# Fitting a helical minibinder to a restriction specificity protein

A long, exposed hydrophobic surface poses an awkward chemical problem: a binder must cover it while accommodating the polar groups along its edges, and greasy contacts alone do little to fix which way the partner lies. The target here, a type I restriction modification DNA specificity domain-containing protein from Bacillota, presented such a surface, mostly along a helix near its C-terminus.

Target sequence: MSRDKAYTWEQRKLKEIGEIQTGNTPPTTDSQNYSEDGMLWVTPTDIEELVITKTAKRISEIGKKKARIASKGSVLVTCIASIGKNTLLSEDAAFNQQINSISPNGEYDSYFLLTQSFKISEKMANSAATATMQIVNKSQFSNLDTILPIYTEQVEIGRLFLYLDNIITLHQRRSSRIIKSSAA

The starting design was a 94-residue helical minibinder: MKTLSEKLRDIKIKIIGKIQEKIKSSEKKVKNLRKFRKAYLKFLTGKGKRKKYKEEFIDVVAEFLDEDDLDLLEAILDEIIELLDDDDDDDDDD

Co-folded model of the target and the binder:
Amino acid sequence: MSRDKAYTWEQRKLKEIGEIQTGNTPPTTDSQNYSEDGMLWVTPTDIEELVITKTAKRISEIGKKKARIASKGSVLVTCIASIGKNTLLSEDAAFNQQINSISPNGEYDSYFLLTQSFKISEKMANSAATATMQIVNKSQFSNLDTILPIYTEQVEIGRLFLYLDNIITLHQRRSSRIIKSSAA
Amino acid sequence: MKTLSEKLRDIKIKIIGKIQEKIKSSEKKVKNLRKFRKAYLKFLTGKGKRKKYKEEFIDVVAEFLDEDDLDLLEAILDEIIELLDDDDDDDDDD
């Protein structure tokens, strides 16, 4: 019985999976809102890895009071212009208005959700191609769906993809070193 | 006796290991590991097209498995299709 349920994938809306927020930008004209010692401040340009660890700017303790913040384990999804630049938070972060976050509840695995987010982004990109300008607001994002197995299977798939992504990164770094060496 | 999940995990790990063992170039390793990941995810999420994606997945990994492992993989994937697609009872469209 529980084995059969493990392989059954069920459709869920993102609002059923977790808390959703659209980012915002504390005024950049007030330099007190930003600090090199602060929390990550994520913009689409900063998203270069599956797990984000650094950003060009960081938000100060003052700026945090004016910002929407997603917790460690949340997935950030770009929803304007740069659709499909998705990343997982390994620490709390604030993020700009081009990005929606989803903070999964305890029945959903963060890394599995990250992997599913690229399929969600593909759906968004296909829909955007049929309109004059596509902005996926919080309500529209919240009503997107994905399919998921039970939590324990999510964890197993998430672990596999984490393992694969680490191997891929390792071999990409070897390729970069070889190219650098040849150029020198 | 191993469960379906355990059998699937074991064969996926074997495929990853064979890609790394048989391919010398780091660039080609990355290409093949990405192909494997993409094909597996397509199969898992491709409701209504899983029979097609099963064949595509098997084609991607065929050079890394012997005949017995390929037969096992196909049997595992067929069982997963039964579980995932039969759950909807949606033979009214297709």

Every structure and binding outcome described here was computed, not measured.

In the starting model, binder helices 1 and 2 lay along the target from L160 to Q172, while helix 4 and the binder's N-terminus gathered around target Y7. Each step made a pair of substitutions in the parent sequence, meaning the best design up to that point, and was judged against it.

## The binder's N-terminus and the loop after helix 2

Step 1 combined S5G with K47P, and the variant was predicted to bind more tightly. Binder S5, in helix 1, had hydrogen-bonded to target Y7, which glycine only grazed, and binder L4 also drew back from that ring. Loop position 47 made no steady contact as either lysine or proline, although binder R37 gained a hydrogen bond to target T115. These contacts hardly explained the gain; proline may have stiffened the loop. Both substitutions were kept.

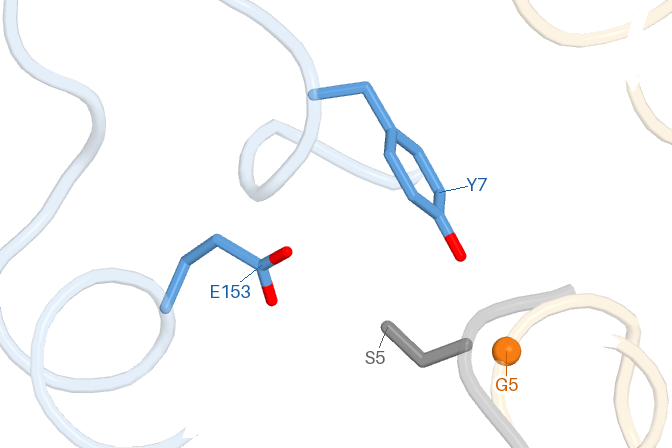
S5G near target Y7 and E153, with the old side chain in gray, the new in orange and target residues in blue. These views use one predicted model apiece and draw its polar contacts as dashes; the text goes by what most predictions agree on, which may be fewer bonds.

In step 2, L4R and G46T were predicted to boost binding greatly. Binder L4 had only brushed target Y7, whereas arginine reached lightly to target R3 and D4 as well. Threonine brought position 46 just within reach of target K119, and binder P47 replaced T45 against target I147, while the bond to target T115 disappeared. Such slight contacts left the size of the effect unexplained. The pair joined the parent sequence.

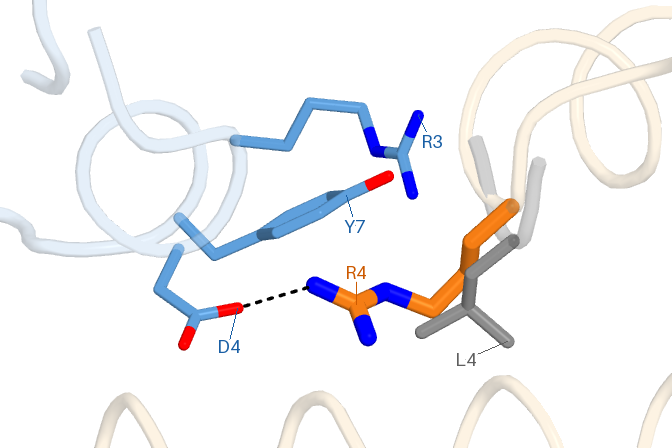
L4R beside target R3, D4 and Y7.

## The central face of helices 1 and 2

Step 3, R37K with D85K, was favored by the calculation. Lysine did what arginine had done at binder position 37, laying its aliphatic stem against target F161 and L164 and pairing its charge with target D165. Loop position 85 stayed clear of the target, and binder T45 gained a hydrogen bond to target K119. D85K may have eased repulsion within the binder's acidic tail, but the two effects could not be separated. Both were carried forward.

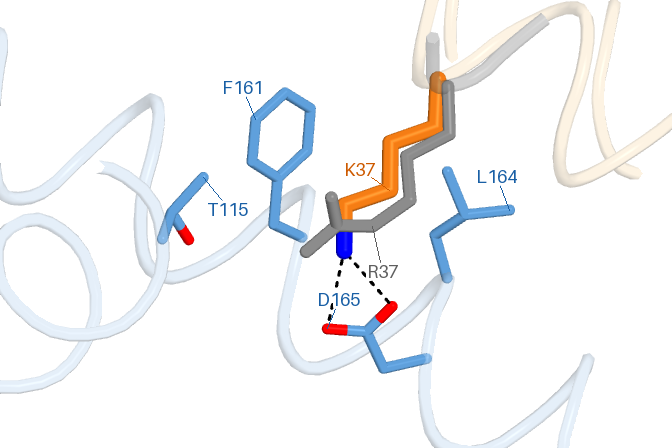
R37K among target T115, F161, L164 and D165.

With L44M and R50W, the step 4 variant was predicted to bind far more weakly and was discarded. Binder L44 had nestled against target W9 and I157, and R50, in helix 3, had skimmed the same tryptophan. The variant could not be placed reliably on the target, so there were no new contacts to read. A flexible methionine or a bulky indole might have spoiled the fit in this corner.

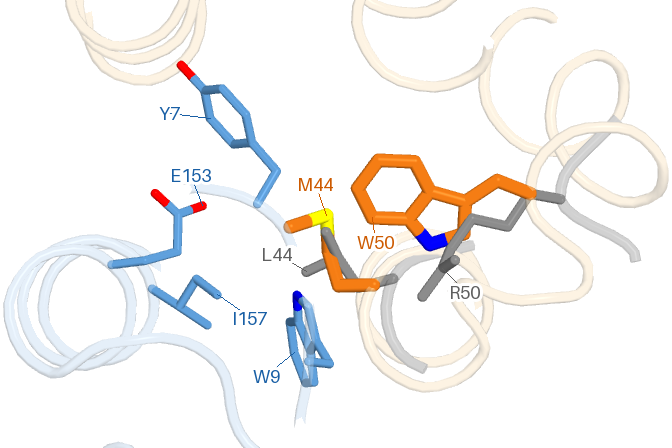
L44M and R50W with target Y7, W9, E153 and I157.

Step 5 introduced I13M and F36S, which were predicted to diminish binding sharply. In the parent sequence, binder I13 rested on target Y163 and binder F36 on target L164. Again no dependable arrangement of the complex emerged. Exchanging a phenyl ring for a small hydroxyl group plausibly removed hydrophobic cover, though methionine may have contributed. Neither was kept.

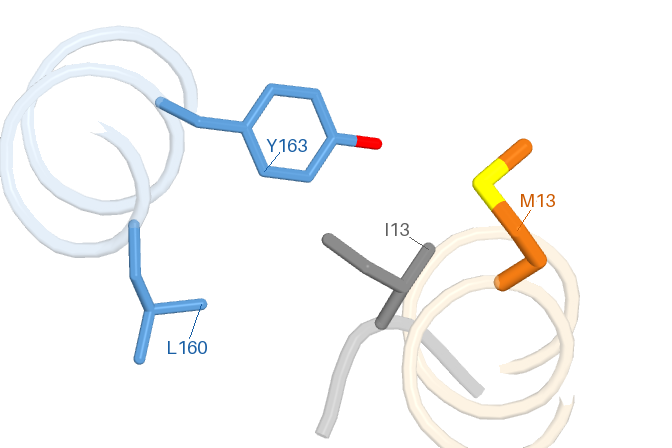
I13M, laid onto the earlier design's pose, near target L160 and Y163.

The V30I and L41F pair of step 6 was disfavored. Both larger side chains kept their neighbors and reached further: binder I30 added target I168 to H171 and Q172, and binder F41 added target Q116 to T115 and F161. Meanwhile binder S26 left target H171, and binder T45 lost its bond to target K119. The extra bulk may have unsettled the ends of helix 2, and the parent sequence stood.

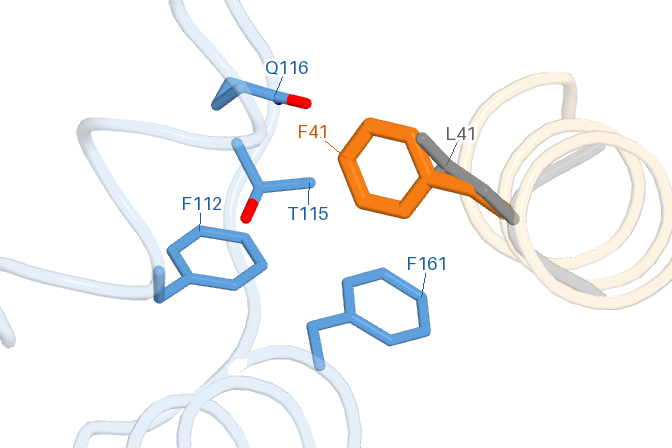
L41F beside target F112, T115, Q116 and F161.

## The two ends of the site and the strip between them

Step 7 brought Q20E and L84Y, giving a design predicted to bind more tightly. Binder position 20 stayed against target I167 but gave up a hydrogen bond to H171. In helix 4, L84 had lain on target Y7 and T8; tyrosine instead met target W9 and hydrogen-bonded to E153, a suitable use for an aromatic ring with a polar tip.

Around it, binder R4 formed a salt bridge with target E153 and binder L8 settled against target E153 and E156, while binder I80 and L83 let go of the target's N-terminal segment. This regrouping seemed the likelier source of the gain, although Q20E was never tested alone. Both substitutions entered the parent sequence.

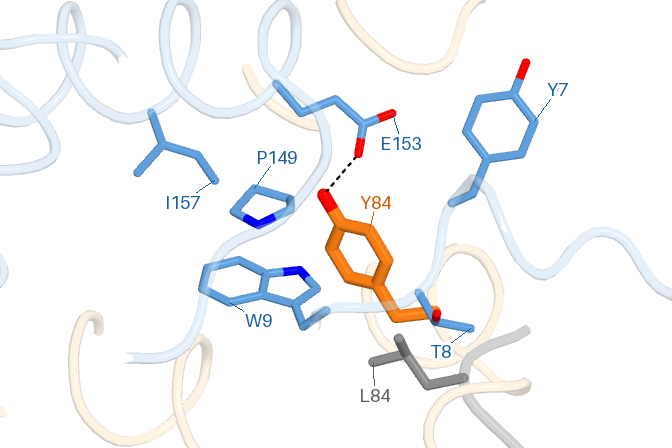
L84Y with target Y7, T8, W9, P149, E153 and I157.

The calculation strongly disfavored step 8, S26Y with R50L. Binder S26 had sat against target H171 and S175, and binder R50 had only a glancing contact with target W9. No trustworthy placement was found for the variant, which was dropped. Tyrosine may have crowded that end of helix 2, or the arginine may have mattered in a way its contacts did not reveal.

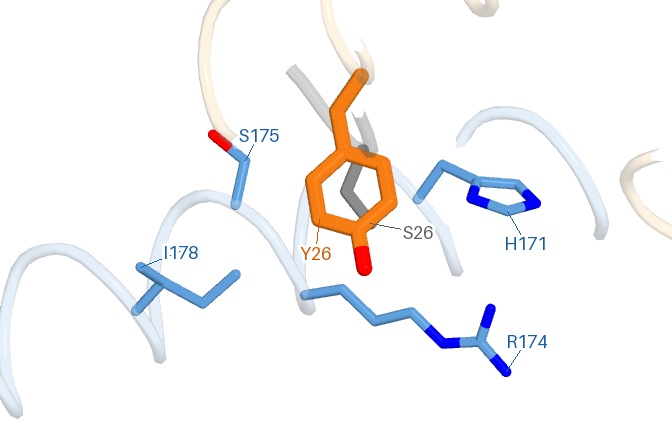
S26Y near target H171, R174, S175 and I178.

R9Y and F36W, in step 9, were predicted to diminish binding substantially and were not retained. Binder R9 had formed a salt bridge with target E156, which the uncharged tyrosine scarcely reached. Tryptophan still covered target L164, but binder L8, I11 and L44 lost touch with target E156, L160 and F161, respectively. Either the missing charge pair or a wedging effect of the larger ring could have been responsible.

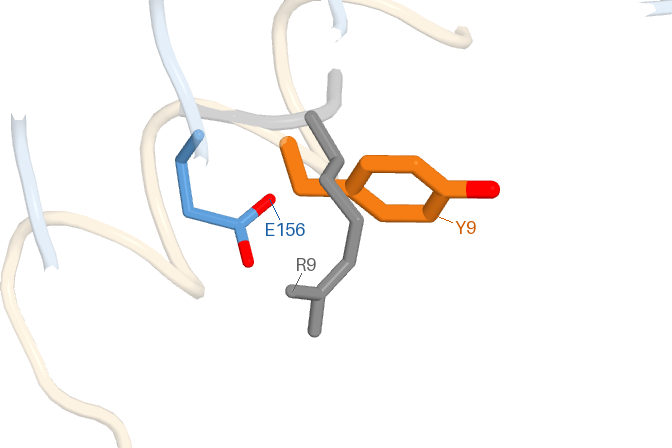
R9Y next to target E156.

Step 10 made S26A and L41A, and the result was predicted to bind much more weakly. Binder L41 had filled the space among target T115, K119 and F161. In the variant the binder shifted, leaving A41 faintly touching target Y163, and A26 near target Y7 instead of H171 and S175. The bridge from binder R4 to target E153 also went. Leucine's bulk may have helped hold helix 2 in register, and the parent sequence was unchanged.

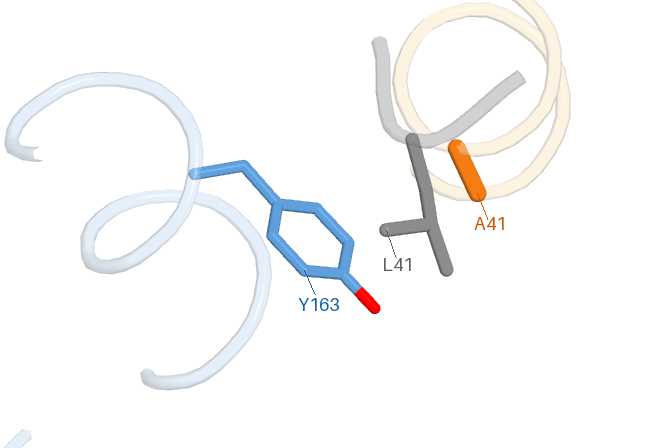
L41A near target Y163, with the old binder laid onto the new pose.

In step 11, R4L with V30Q was heavily disfavored and set aside. Binder R4 had leaned on target Y7 and paired with E153, whereas leucine found no steady partner, and binder L8 and R9 also lost contacts on that acidic patch. Glutamine at position 30 kept target Q172 but not H171. New contacts from binder L83 and Y84 to target Y7 apparently could not offset disturbances at both ends of the site.

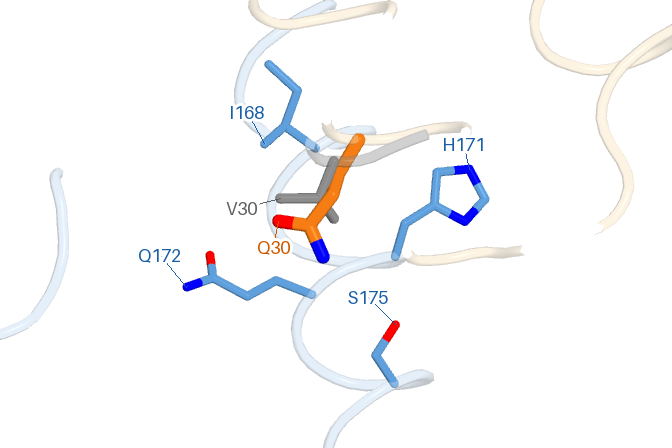
V30Q among target I168, H171, Q172 and S175.

Step 12 paired K29A with Y40L and was predicted to diminish binding. The shorter side chains kept the same partners, target H171 for position 29 and target L160 and F161 for position 40, so the direct contacts gave no clear reason. Binder K38 gained a salt bridge to target E122, but binder R9 lost its bridge to target E156, suggesting a cost paid in helix 1. The pair was not adopted.

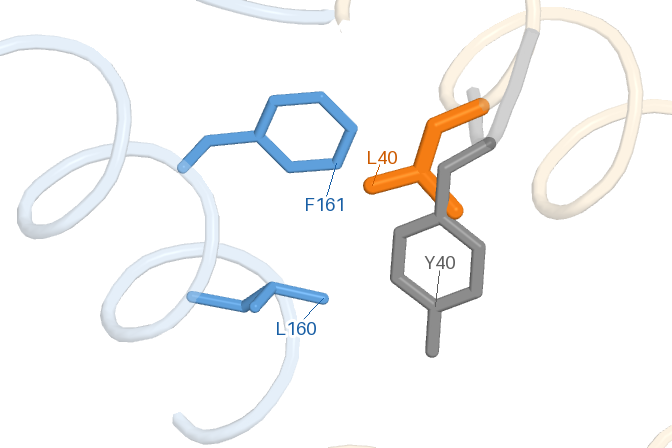
Y40L against target L160 and F161.

The step 13 variant, carrying S26D and Y84L, was predicted to bind more weakly. Aspartate added a hydrogen bond to target H171 and a contact with R174, reasonable chemistry for an acid. Leucine, however, returned position 84 to target Y7, abandoning W9 and E153, and binder R4 and L8 lost the contacts they had gained in step 7. This supported a role for tyrosine in organizing that corner, without proving it. The parent sequence stayed.

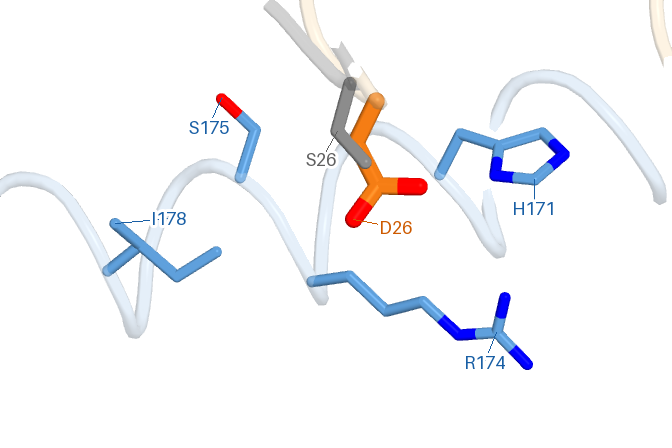
S26D with target H171, R174, S175 and I178.

Step 14 tried I11Q and Y84H, which the calculation disfavored by a wide margin. Binder I11 had covered target L160, and glutamine made no lasting contact. Histidine moved from target W9 and E153 to Y7 and T8, bonding to the Y7 backbone. The binder shifted, its K12 gaining a salt bridge to target E156 as its R4 lost the one to E153. Lost hydrophobic cover and histidine's shorter reach were both plausible causes, and neither substitution was kept.

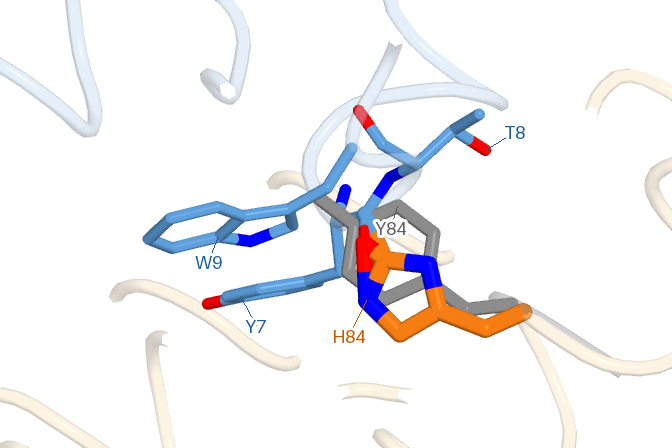
Y84H near target Y7, T8 and W9, with the old binder laid onto the new pose.

## Along helix 2

S26N and V30Q, in step 15, were predicted to diminish binding severely. Asparagine came away from target H171 and S175, and glutamine traded valine's seat on target H171 and Q172 for a hydrogen bond to the I168 backbone. Contacts of binder L8, I11 and K12 were lost too, and the variant was discarded. Both designs containing V30Q had fared badly, suggesting a preference for a compact nonpolar residue there, though each carried another substitution.

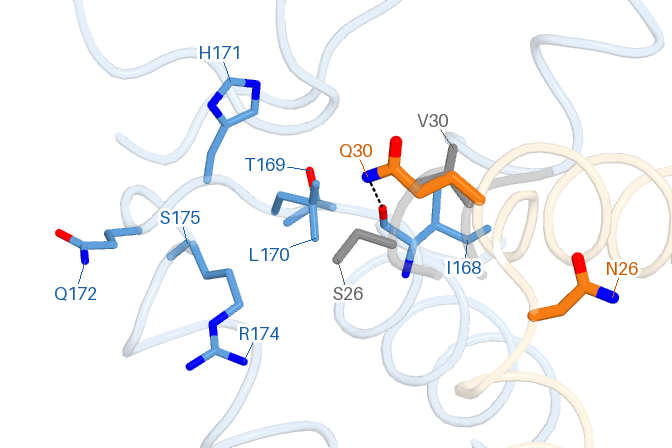
V30Q and S26N along the target helix, including I168, H171, Q172 and S175.

Step 16, R34Y with K37R, was disfavored and not carried forward. Local chemistry was largely preserved: tyrosine, like arginine, lay on target I168 and hydrogen-bonded to Q172, while binder R37 kept the bridge to target D165 and also reached I168. Yet the binder moved, with its G5 and L8 meeting target Y7 and its K12 replacing R4 at target E153. The penalty probably reflected this overall repositioning.

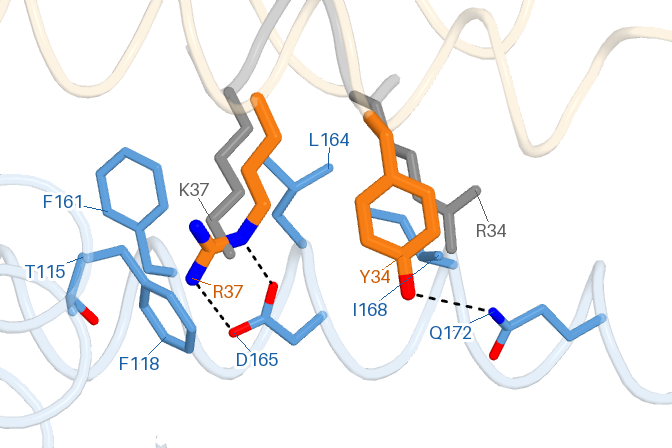
K37R and R34Y with target residues including F161, L164, D165, I168 and Q172.

Given L41F and L44Q in step 17, the binder was predicted to bind far more weakly. Its two leucines had shared target F161, with L41 also meeting target T115 and K119, and L44 target W9 and I157. The variant had no reliable modelled position and was rejected. An amide would be costly to bury in so nonpolar a spot, although phenylalanine, also present in step 6, may have added to the loss.

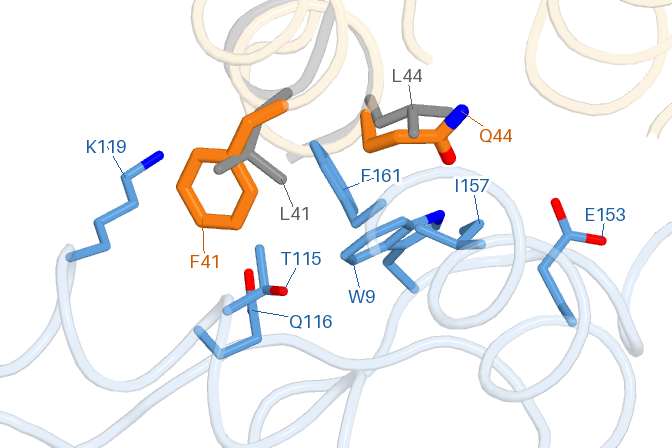
L41F and L44Q with target residues including W9, T115, K119, I157 and F161.

Step 18 combined S26M and L72E, a pair predicted to diminish binding. Methionine reached target R174 in place of H171 and S175; binder E20 gained target H171, and binder I16 lost target Y163. Position 72, in helix 4, had no steady target contact in either form, so any effect of glutamate was presumably indirect, perhaps through the binder's fold. Neither was retained.

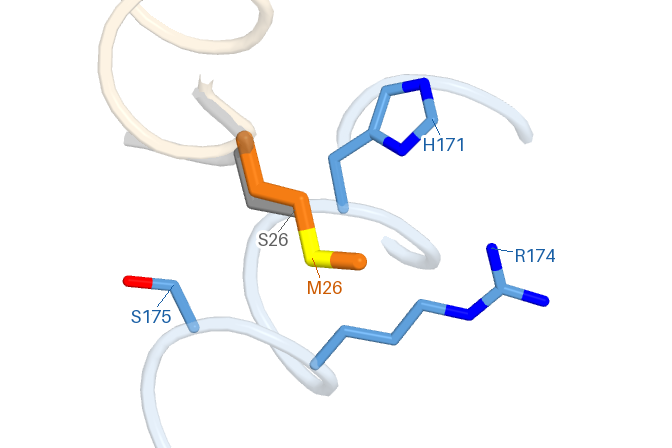
S26M beside target H171, R174 and S175.

## The interface as a whole

The best design was the one made in step 7, predicted to bind far more tightly than the start and modelled with a confident interface. It carried L4R, S5G, Q20E, R37K, G46T, K47P, L84Y and D85K.

Final sequence: MKTRGEKLRDIKIKIIGKIEEKIKSSEKKVKNLRKFKKAYLKFLTTPGKRKKYKEEFIDVVAEFLDEDDLDLLEAILDEIIELYKDDDDDDDDD

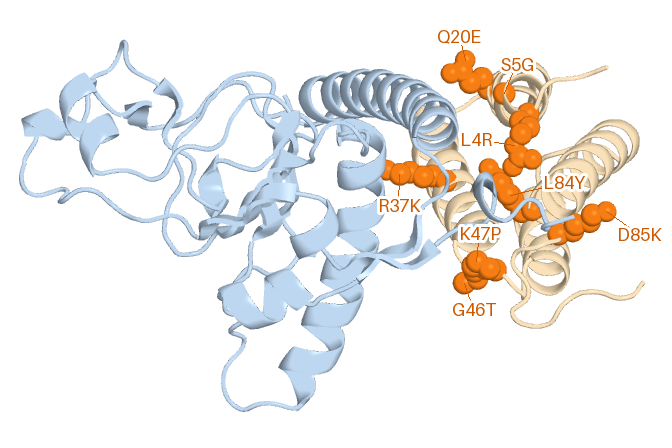
The final complex, with the target in pale blue, the binder in pale orange and side chains that differ from the start as orange spheres.

Because substitutions always came in pairs, preferences at single positions remained inferences. The predictions favored a continuous nonpolar face, made of binder I11, I16, L33, F36, Y40, L41 and L44, over target W9, I157, L160, F161, Y163, L164 and I168. Along its edges they favored long basic side chains, with binder R4, R9 and K37 meeting target E153, E156 and D165, and binder R34 hydrogen-bonding to target Q172. At one end, tyrosine at binder position 84 spanned target W9 and E153, and binder P47 rested on target I147. At the other, compact binder S26 and V30 fitted against target H171.

The calculations disfavored pairs that shrank the nonpolar face, made it polar, or removed the arginines facing the acidic patch. Extra bulk at binder positions 26, 30, 36 or 41 also appeared only in disfavored designs. A new local contact was a poor guide by itself, since the predictions tended to favor side chains that suited their own neighbors while leaving both ends of the binder seated.